An aspartate on one strand of the head-tail adaptor protein from Thermaceae lies in the middle of the site described here, with acidic, basic and hydrophobic side chains around it. The binder is a nanobody (VHH) of 118 residues. All structures and changes in binding come from computation, and none is measured.

Target sequence: MNNVLARIYTTKQRLDAGFRVDEIGALLLEQPAQLVSPTRPWERAAALEGIFSATLYVQSAEDLTPSDIAVTEDLASGQSRQWRILRHANSGPEWRLELASREVRRGP

Starting nanobody: QVQLQESGGGLVQAGGSLRLSCAASGTDILFYSMGWYRQAPGKERELVAGINFKDNTDYADSVKSRFTISRDNAKNTVYLQMNSLKPEDTAVYYCAATGVAPGSRTYWGQGTQVTVSS

Predicted starting complex, target first:
């Protein structure tokens, strides 16, 4: 069951004082999608030590191998989360994107 | 807010080694391009080494093969391993972080002194 609106982005590089830095590039895909968090207790405990992980299932004829960043908006709460895409797996039109996230801080 | 704290500087003899650390708080460096800069007295701040969020690295020519930048995203920390140090490496070393959002500001640490004696 789809539980998020997913936006899938590339990144692009620019030079900043001689170093390559990354910034968000093109939007490749925007669709409702299924985000699955780890359910096993030891997987959750490892994720809580600093980096959350999840799997995002999207359906796309577009090649998503250039994707680097996902933004998910939870359809129930409206809360958004930014994720780094670490791995891509494709089986037909289905893509499984392995995600890592940072905690999103609300302002004061 | 993003805060960067450098450590590991000090006095060292030429040919020696130091490892600098940059601990970040207030954000997750998983989404950051991180770098080390240095500034010697009377000189402009110059880049030394950078590592982007995909772990691609860049080095100034003057430090290639001697310095290695790395990061540990789980510890939210960036390192600079400095080997075969020369008196010319004497400077205040600064950690810098730039996020992926367009127009992101660069955050800077307070700096750590490295002094290499001959």
């Amino acid at each position: 069951m789809n539980n998020v609106l997913a936006r899938i982005y590339t990144t692009k590089q620019r030079l900043d004082a001689g170093f390559r830095v990354d910034e968000i590039g093109a939007l490749l895909l925007e669709q409702p999608a299924q985000l699955v968090s780890p359910t096993r207790p030891w997987e959750r405990a490892a994720a809580l030590e600093g980096i959350f992980s999840a799997t995002l299932y999207v359906q796309s004829a577009e090649d998503l191998t250039p994707s680097d960043i996902a933004v998910t908006e939870d359809l129930a709460s409206g809360q958004s989360r930014q994720w780094r895409i670490l791995r891509h797996a494709n089986s037909g039109p289905e893509w499984r994107l392995e995600l890592a996230s940072r905690e999103v801080r609300r302002g004061p | 807010q993003v805060q960067l704290q450098e450590s590991g500087g000090g006095l060292v003899q030429a040919g020696g080694s130091l490892r600098l650390s940059c601990a970040a708080s207030g954000t997750d460096i998983l989404f950051y391009s991180m770098g080390w800069y240095r500034q010697a007295p009377g000189k402009e701040r110059e880049l030394v080494a950078g590592i982007n969020f995909k772990d691609n690295t860049d080095y100034a020519d003057s430090v290639k093969s001697r310095f290695t930048i790395s990061r540990d995203n789980a510890k939210n920390t960036v390192y600079l391993q400095m080997n075969s140090l020369k008196p010319e490496d004497t400077a205040v070393y600064y950690c810098a972080a730039t996020g992926v959002a367009p127009g992101s500001r660069t955050y800077w640490g307070q700096g750590t002194q490295v002094t290499v004696s001959s």

Residues are numbered sequentially along each chain, not by an antibody scheme. In the starting model, the target's aspartate, Asp22, meets the nanobody's Ser33 (CDR1), Asn52 and Phe53 (CDR2), and Val100 (CDR3). Lys54 and Asp58 of CDR2 form salt bridges with target Asp68 and Arg20, respectively. Asp28, Leu30 and Phe31 of CDR1 lie across target residues 82–84 and 100–102. Each mutant is compared with the parent, meaning the best design up to that point, and mutations always refer to the nanobody.

The mutant p.Ser33Tyr/p.Phe53Trp is a far poorer predicted binder. In the parent, Ser33 hydrogen-bonds to target Asp22, while Phe53 sits among target Thr11, Asp22, Asp68, Ile69 and Arg84. Both replacements are larger and may crowd this area, but the mutant has no reliable docked model in which to check that.

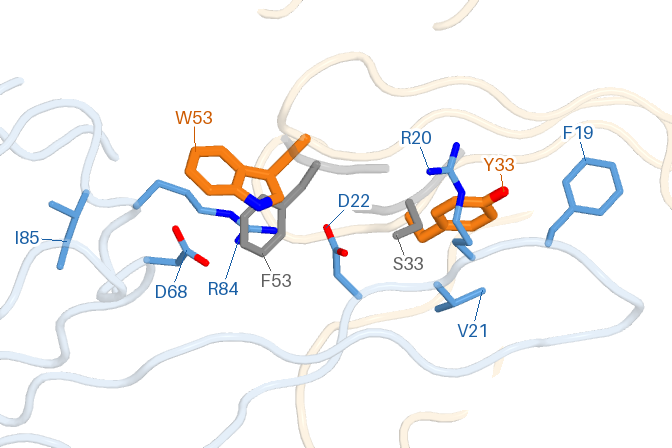
The p.Ser33Tyr/p.Phe53Trp sites near target Val21, Asp22, Asp68 and Arg84, with old side chains in gray, new ones in orange and target residues in blue. Dashes in these pictures mark polar contacts in a single prediction; the description keeps to bonds found in a majority of the models.

With p.Lys54Leu, predicted affinity decreases. Leucine cannot make the salt bridge that Lys54 forms with target Asp68, and this parent may have little to compensate. The placement of the mutant is too uncertain to show what the leucine touches.

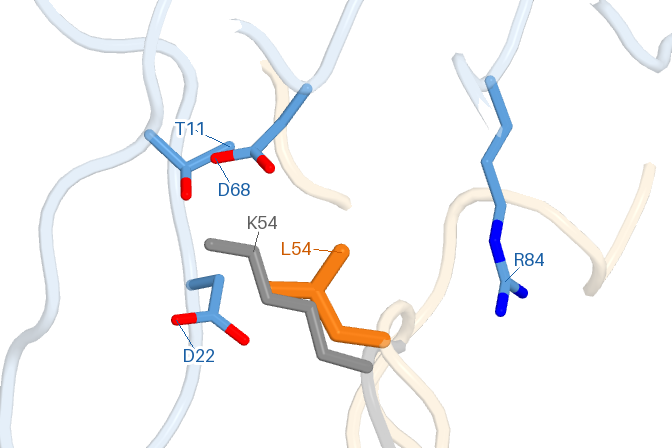
The p.Lys54Leu mutation beside target Thr11, Asp22, Asp68 and Arg84.

Predicted affinity decreases for p.Leu30Pro/p.Gly50Asn. Leu30 rests against target Arg84, Ala100 and Ser101, whereas proline only grazes Gln82, and nearby Asp28 loses target Arg102. In CDR2, Asn50 improves on glycine's faint contact with target Phe19 and hydrogen-bonds to the Arg20 backbone. The loss of CDR1 packing probably outweighs these gains.

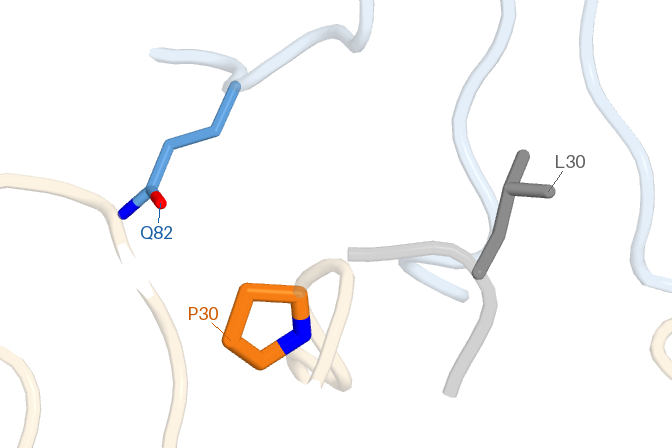
The p.Leu30Pro mutation near target Gln82, with the parent overlaid on the mutant's pose.

The single mutation p.Ser33Asn gives a large increase in predicted affinity. Like serine, asparagine packs against target Val21 and hydrogen-bonds to the Asp22 backbone, though it gives up the bond to the Asp22 side chain. Nanobody Lys54 now packs on Asp22 and bonds to it through its own backbone, while Val100 loses some packing. The longer amide may seat CDR2 better on the strand, although the contacts do not fully explain so large a gain. This mutant becomes the parent.

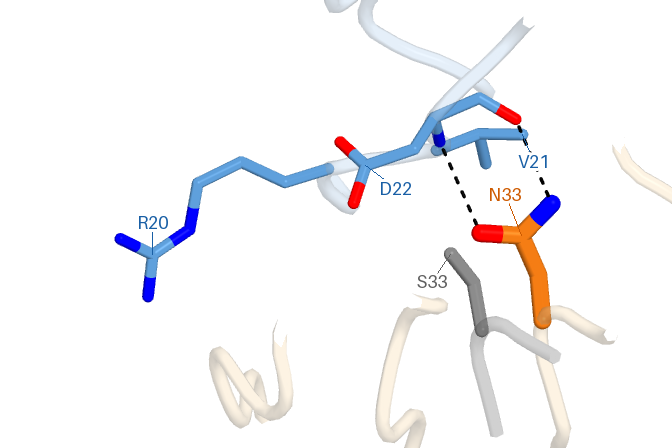
The p.Ser33Asn mutation against target Arg20, Val21 and Asp22.

A better predicted binder results from p.Lys54Leu/p.Val100Ile. Leu54 gives up the salt bridge to target Asp68 but keeps lysine's packing and backbone hydrogen bond, and also reaches Thr11. Ile100 retains valine's contact with target Glu23 and its backbone pairing with Ile24, and the extra carbon adds hydrophobic packing on Ile24 and Ile69. Since p.Lys54Leu is unfavorable alone in the starting design, either Asn33 changes its effect or Ile100 more than pays for it. Both mutations are carried forward.

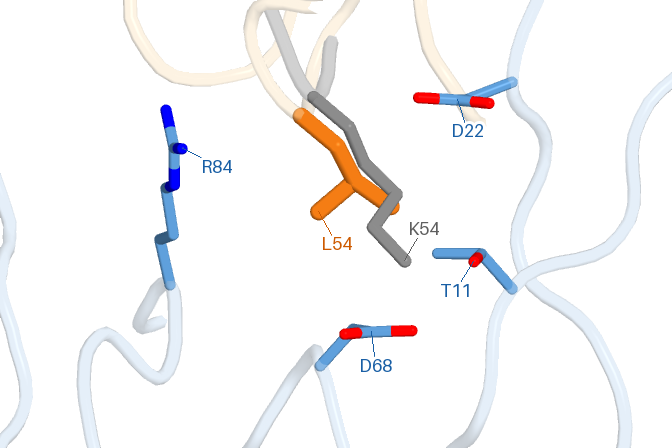
The p.Lys54Leu mutation among target Thr11, Asp22, Asp68 and Arg84.

For p.Phe31Pro/p.Leu54Phe, predicted affinity decreases sharply. Phe31 spans target Gln82, Trp83 and Arg84, but proline reaches only Gln82. The nanobody shifts, and its Asp28 and Leu30 lose target Arg102 and Ala100. Phe54 makes the same contacts as leucine, so disruption of CDR1 by proline seems the likelier main cause.

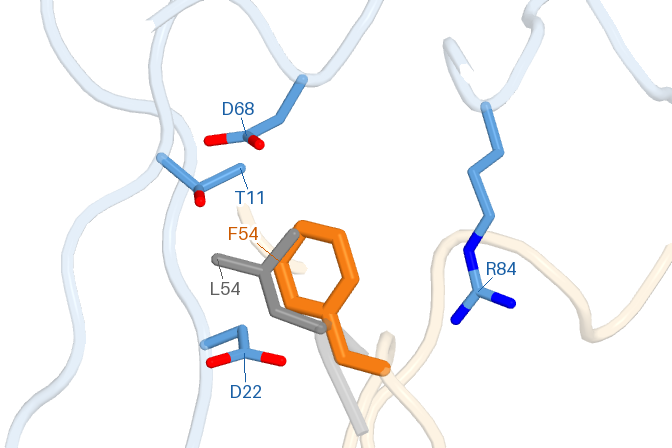
The p.Leu54Phe mutation with target Thr11, Asp22, Asp68 and Arg84.

The mutant p.Phe31Met/p.Leu54Tyr is a much poorer predicted binder. Met31 keeps target Trp83 and Arg84 and trades Gln82 for Ile69. Tyr54 adds hydrogen bonds to target Thr11 and Asp68, but nanobody Leu30, Asn33 and Leu47 lose contacts with target Ser101, Phe19 and Gly18, respectively. The new bonds may not make up for looser packing, though the two mutations cannot be separated.

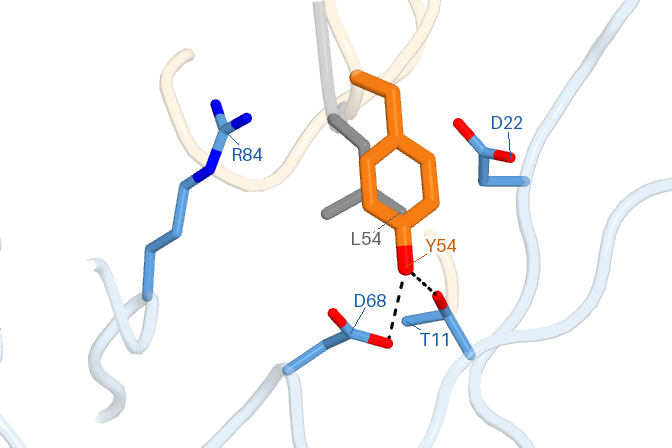
The p.Leu54Tyr mutation next to target Thr11, Asp22, Asp68 and Arg84.

Predicted affinity decreases with p.Phe31His/p.Asp58Glu. His31 gains a hydrogen bond to target Gln82 but no longer packs on Arg84. Glu58 preserves aspartate's salt bridge with target Arg20 yet loses Phe19, and nanobody Asn52 and Thr57 lose their hydrogen bonds to Arg20. The longer acid may push CDR2 away from the strand despite having the same charge.

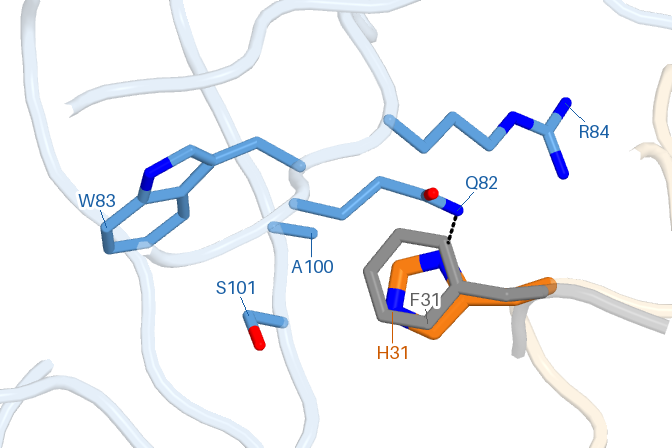
The p.Phe31His mutation near target Gln82, Trp83 and Arg84.

With p.Asp28Ile/p.Asn33Ser comes a steep decrease in predicted affinity, and the complex cannot be modelled with confidence. Isoleucine cannot make Asp28's hydrogen bond to the backbone of target Arg102. Serine replaces an asparagine that here packs on target Phe19, Val21 and Asp22. Reversing the earlier gain at position 33 could account for much of the drop, but Ile28 may contribute.

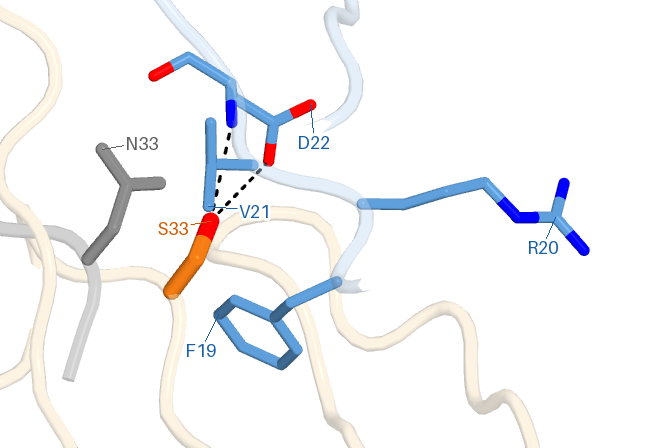
The p.Asn33Ser mutation beside target Phe19, Arg20, Val21 and Asp22.

The combination p.Leu30Met/p.Leu54Phe is a poorer predicted binder. Met30 keeps target Arg84 and Ser101 and exchanges Ala100 for Arg102, which also forms a salt bridge with nanobody Asp28. Phe54 again matches leucine's contacts, but nanobody Asn33 and Asn52 lose target Phe19, and Leu47 loses Gly18. Every mutant with an aromatic residue at 54 loses the Asn33–Phe19 contact, which suggests that a ring here may unsettle the fit along the strand.

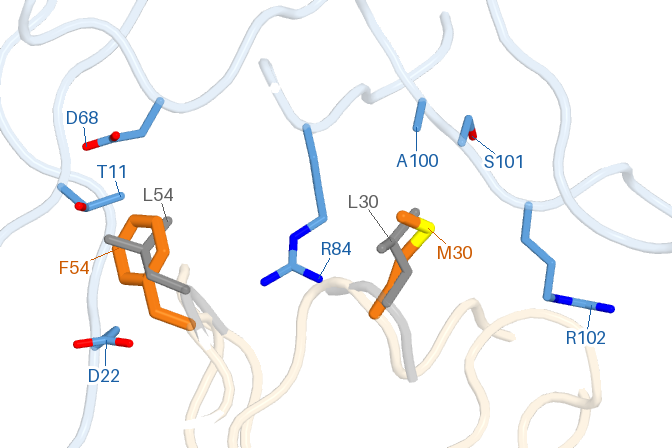
The p.Leu30Met/p.Leu54Phe mutations with target Thr11, Asp22, Asp68, Arg84 and residues 100–102.

Predicted affinity decreases greatly for p.Asp58Tyr/p.Ile100Phe. Tyr58 still touches target Phe19, but aspartate's salt bridge and hydrogen bond with Arg20 are gone, as is the bond from nanobody Thr57. Phe100 keeps the backbone pairing and the packing on target Ile24 and Ile69, swapping Glu23 for Gln82. Releasing Arg20 is the more apparent cost.

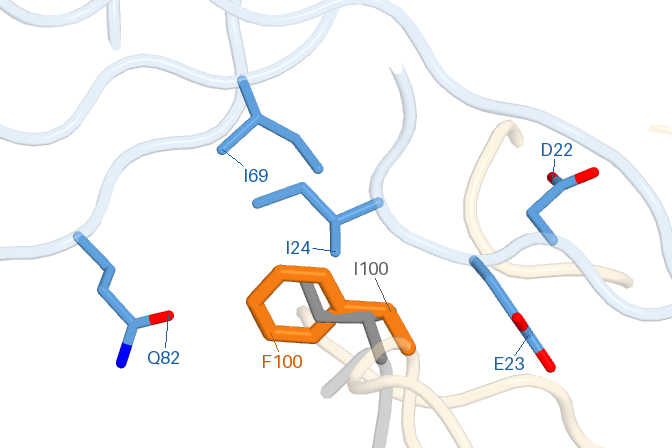
The p.Ile100Phe mutation among target Glu23, Ile24, Ile69 and Gln82.

With p.Asp28Ala/p.Leu30Phe, predicted affinity increases. Ala28 lacks aspartate's hydrogen bond to the backbone of target Arg102, but packs on both Arg102 and Glu103. Phe30 covers target Arg84, Ala100 and Ser101, as leucine does, and extends to Arg102. A close approach of like charges, nanobody Arg71 and target Arg84, also disappears. A broad ring suits the long arginine side chains, and removing an acid near Glu103 may help too. The pair passes into the parent together.

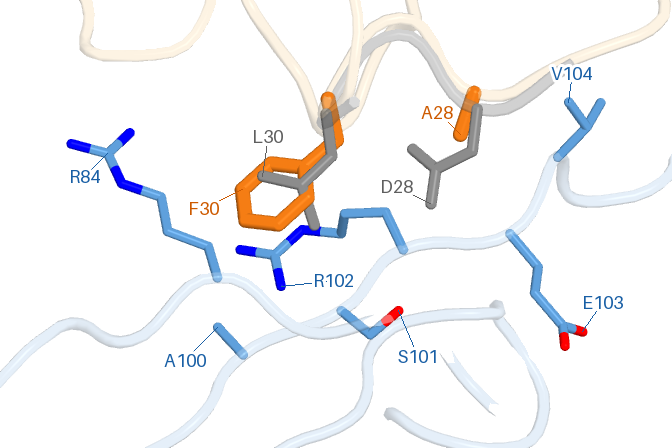
The p.Asp28Ala/p.Leu30Phe mutations over target Arg84 and residues 100–104.

A poorer predicted binder comes from p.Asn52Phe/p.Asp58Thr. Asn52 hydrogen-bonds to target Asp22 and the Arg20 backbone, whereas phenylalanine only packs on Phe19 and Arg20. Thr58 keeps target Phe19 but loses all of aspartate's interactions with Arg20. Both mutations remove polar links to the same strand, which plausibly explains the result.

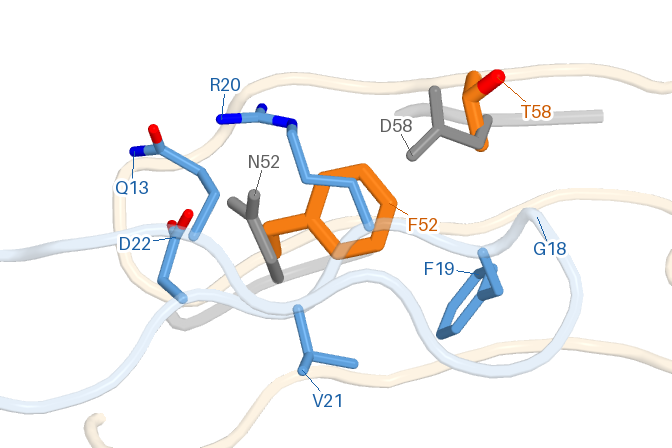
The p.Asn52Phe/p.Asp58Thr mutations along target residues 18–22.

The mutant p.Phe53His/p.Gly99Phe shows a large decrease in predicted affinity. His53 adds hydrogen bonds to target Asp22 and Asp68 but loses phenylalanine's packing on Ile69. In CDR3, Gly99 only brushes target Asp22, while the bulky Phe99 reaches Gln82 and Arg102. The nanobody moves, taking Ala28 off target Arg102 and Glu103 and bringing CDR1 against target Leu48 and Ile51. Either mutation could be responsible.

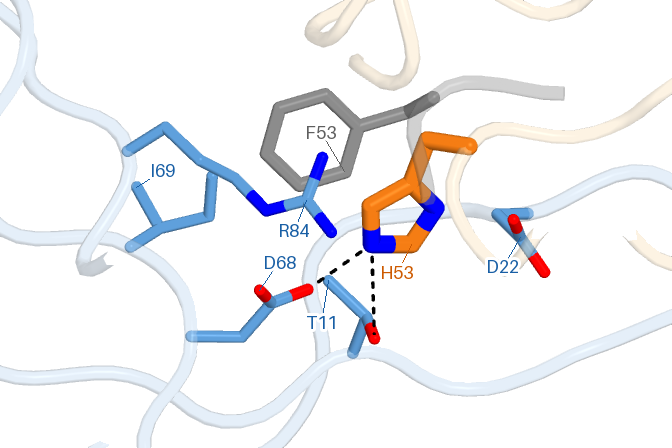
The p.Phe53His mutation among target Thr11, Asp22, Asp68, Ile69 and Arg84.

On its own, p.Phe53Arg makes a far poorer predicted binder. Arginine forms salt bridges with target Asp22 and Asp68 and a hydrogen bond to Thr11. However, it loses phenylalanine's packing on Ile69 and Arg84 and puts a positive charge close to Arg84. Despite the neighboring acids, this spot appears to suit a nonpolar ring better than a charged group.

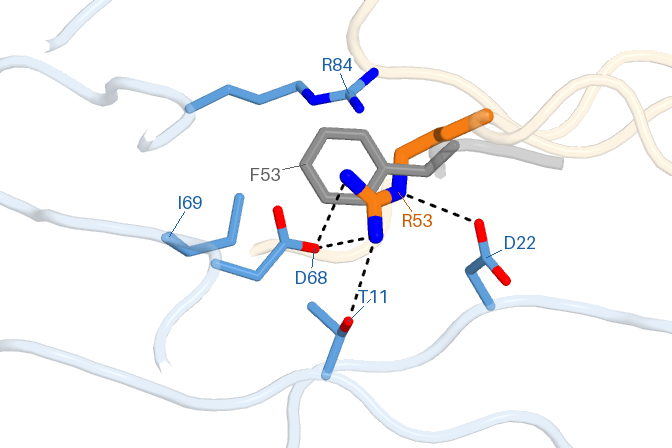
The p.Phe53Arg mutation with target Thr11, Asp22, Asp68, Ile69 and Arg84.

Predicted affinity decreases markedly for p.Ala28Ser/p.Ile100Asp, and no dependable binding pose emerges. Serine is a modest change from the alanine that touches target Arg102 and Glu103. Asp100, by contrast, would put a negative charge where isoleucine packs on target Ile24, Ile69 and the acidic Glu23. That mismatch is the likelier cause, though it is inferred from the parent's structure.

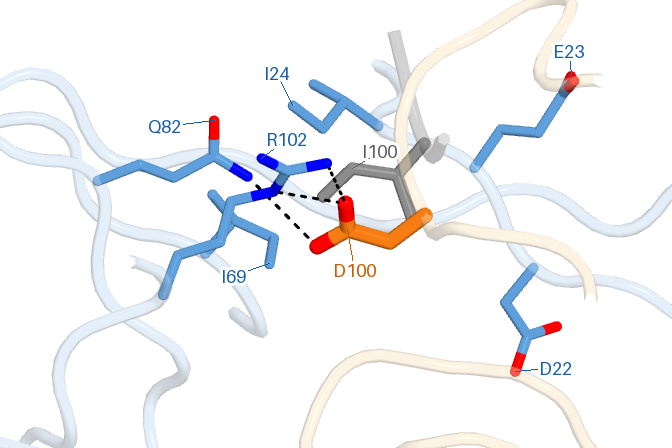
The p.Ile100Asp mutation near target Asp22, Glu23, Ile24 and Ile69.

The best design overall is p.Asp28Ala/p.Leu30Phe/p.Ser33Asn/p.Lys54Leu/p.Val100Ile. It is a far better predicted binder than the starting nanobody, and its interface is modelled with confidence.

Final nanobody: QVQLQESGGGLVQAGGSLRLSCAASGTAIFFYNMGWYRQAPGKERELVAGINFLDNTDYADSVKSRFTISRDNAKNTVYLQMNSLKPEDTAVYYCAATGIAPGSRTYWGQGTQVTVSS

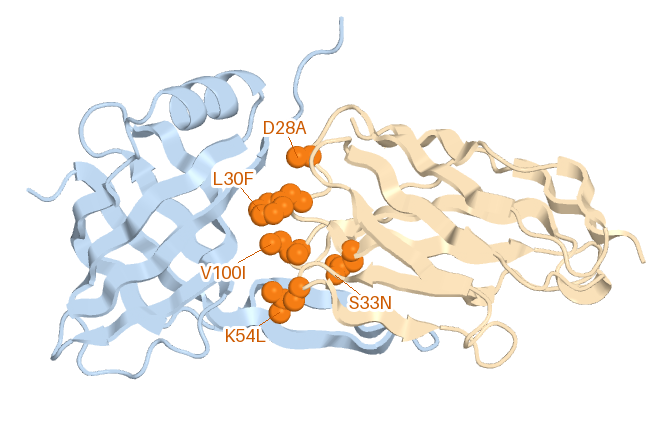
The final complex, with the target in pale blue, the nanobody in pale orange and side chains that differ from the start as orange spheres.

Against this target, the predictions favor compact polar side chains along the strand from Phe19 to Asp22. On the nanobody these are Asn33, the only isolated improvement, which bonds to the Asp22 backbone; Asn52, which links Arg20 and Asp22; and Asp58, which pairs with Arg20. Around them the predictions favor hydrophobic packing: Phe53 between target Thr11, Ile69 and Arg84, and Ile100 on target Ile24 and Ile69, with its backbone paired to Ile24. Leucine at 54 is supported only in the company of Asn33 and Ile100. In CDR1, small Ala28 with aromatic Phe30 and Phe31 suits target residues 82–84 and 100–103.

The predictions disfavor arginine at nanobody position 53 most directly. From combined mutations, they also argue against proline at 30 or 31, aromatic residues at 54, replacing Asn52 or Asp58, bulk at 33 or 99, and an acid at 100. New salt bridges and hydrogen bonds are not expected to help when they come at the expense of this packing.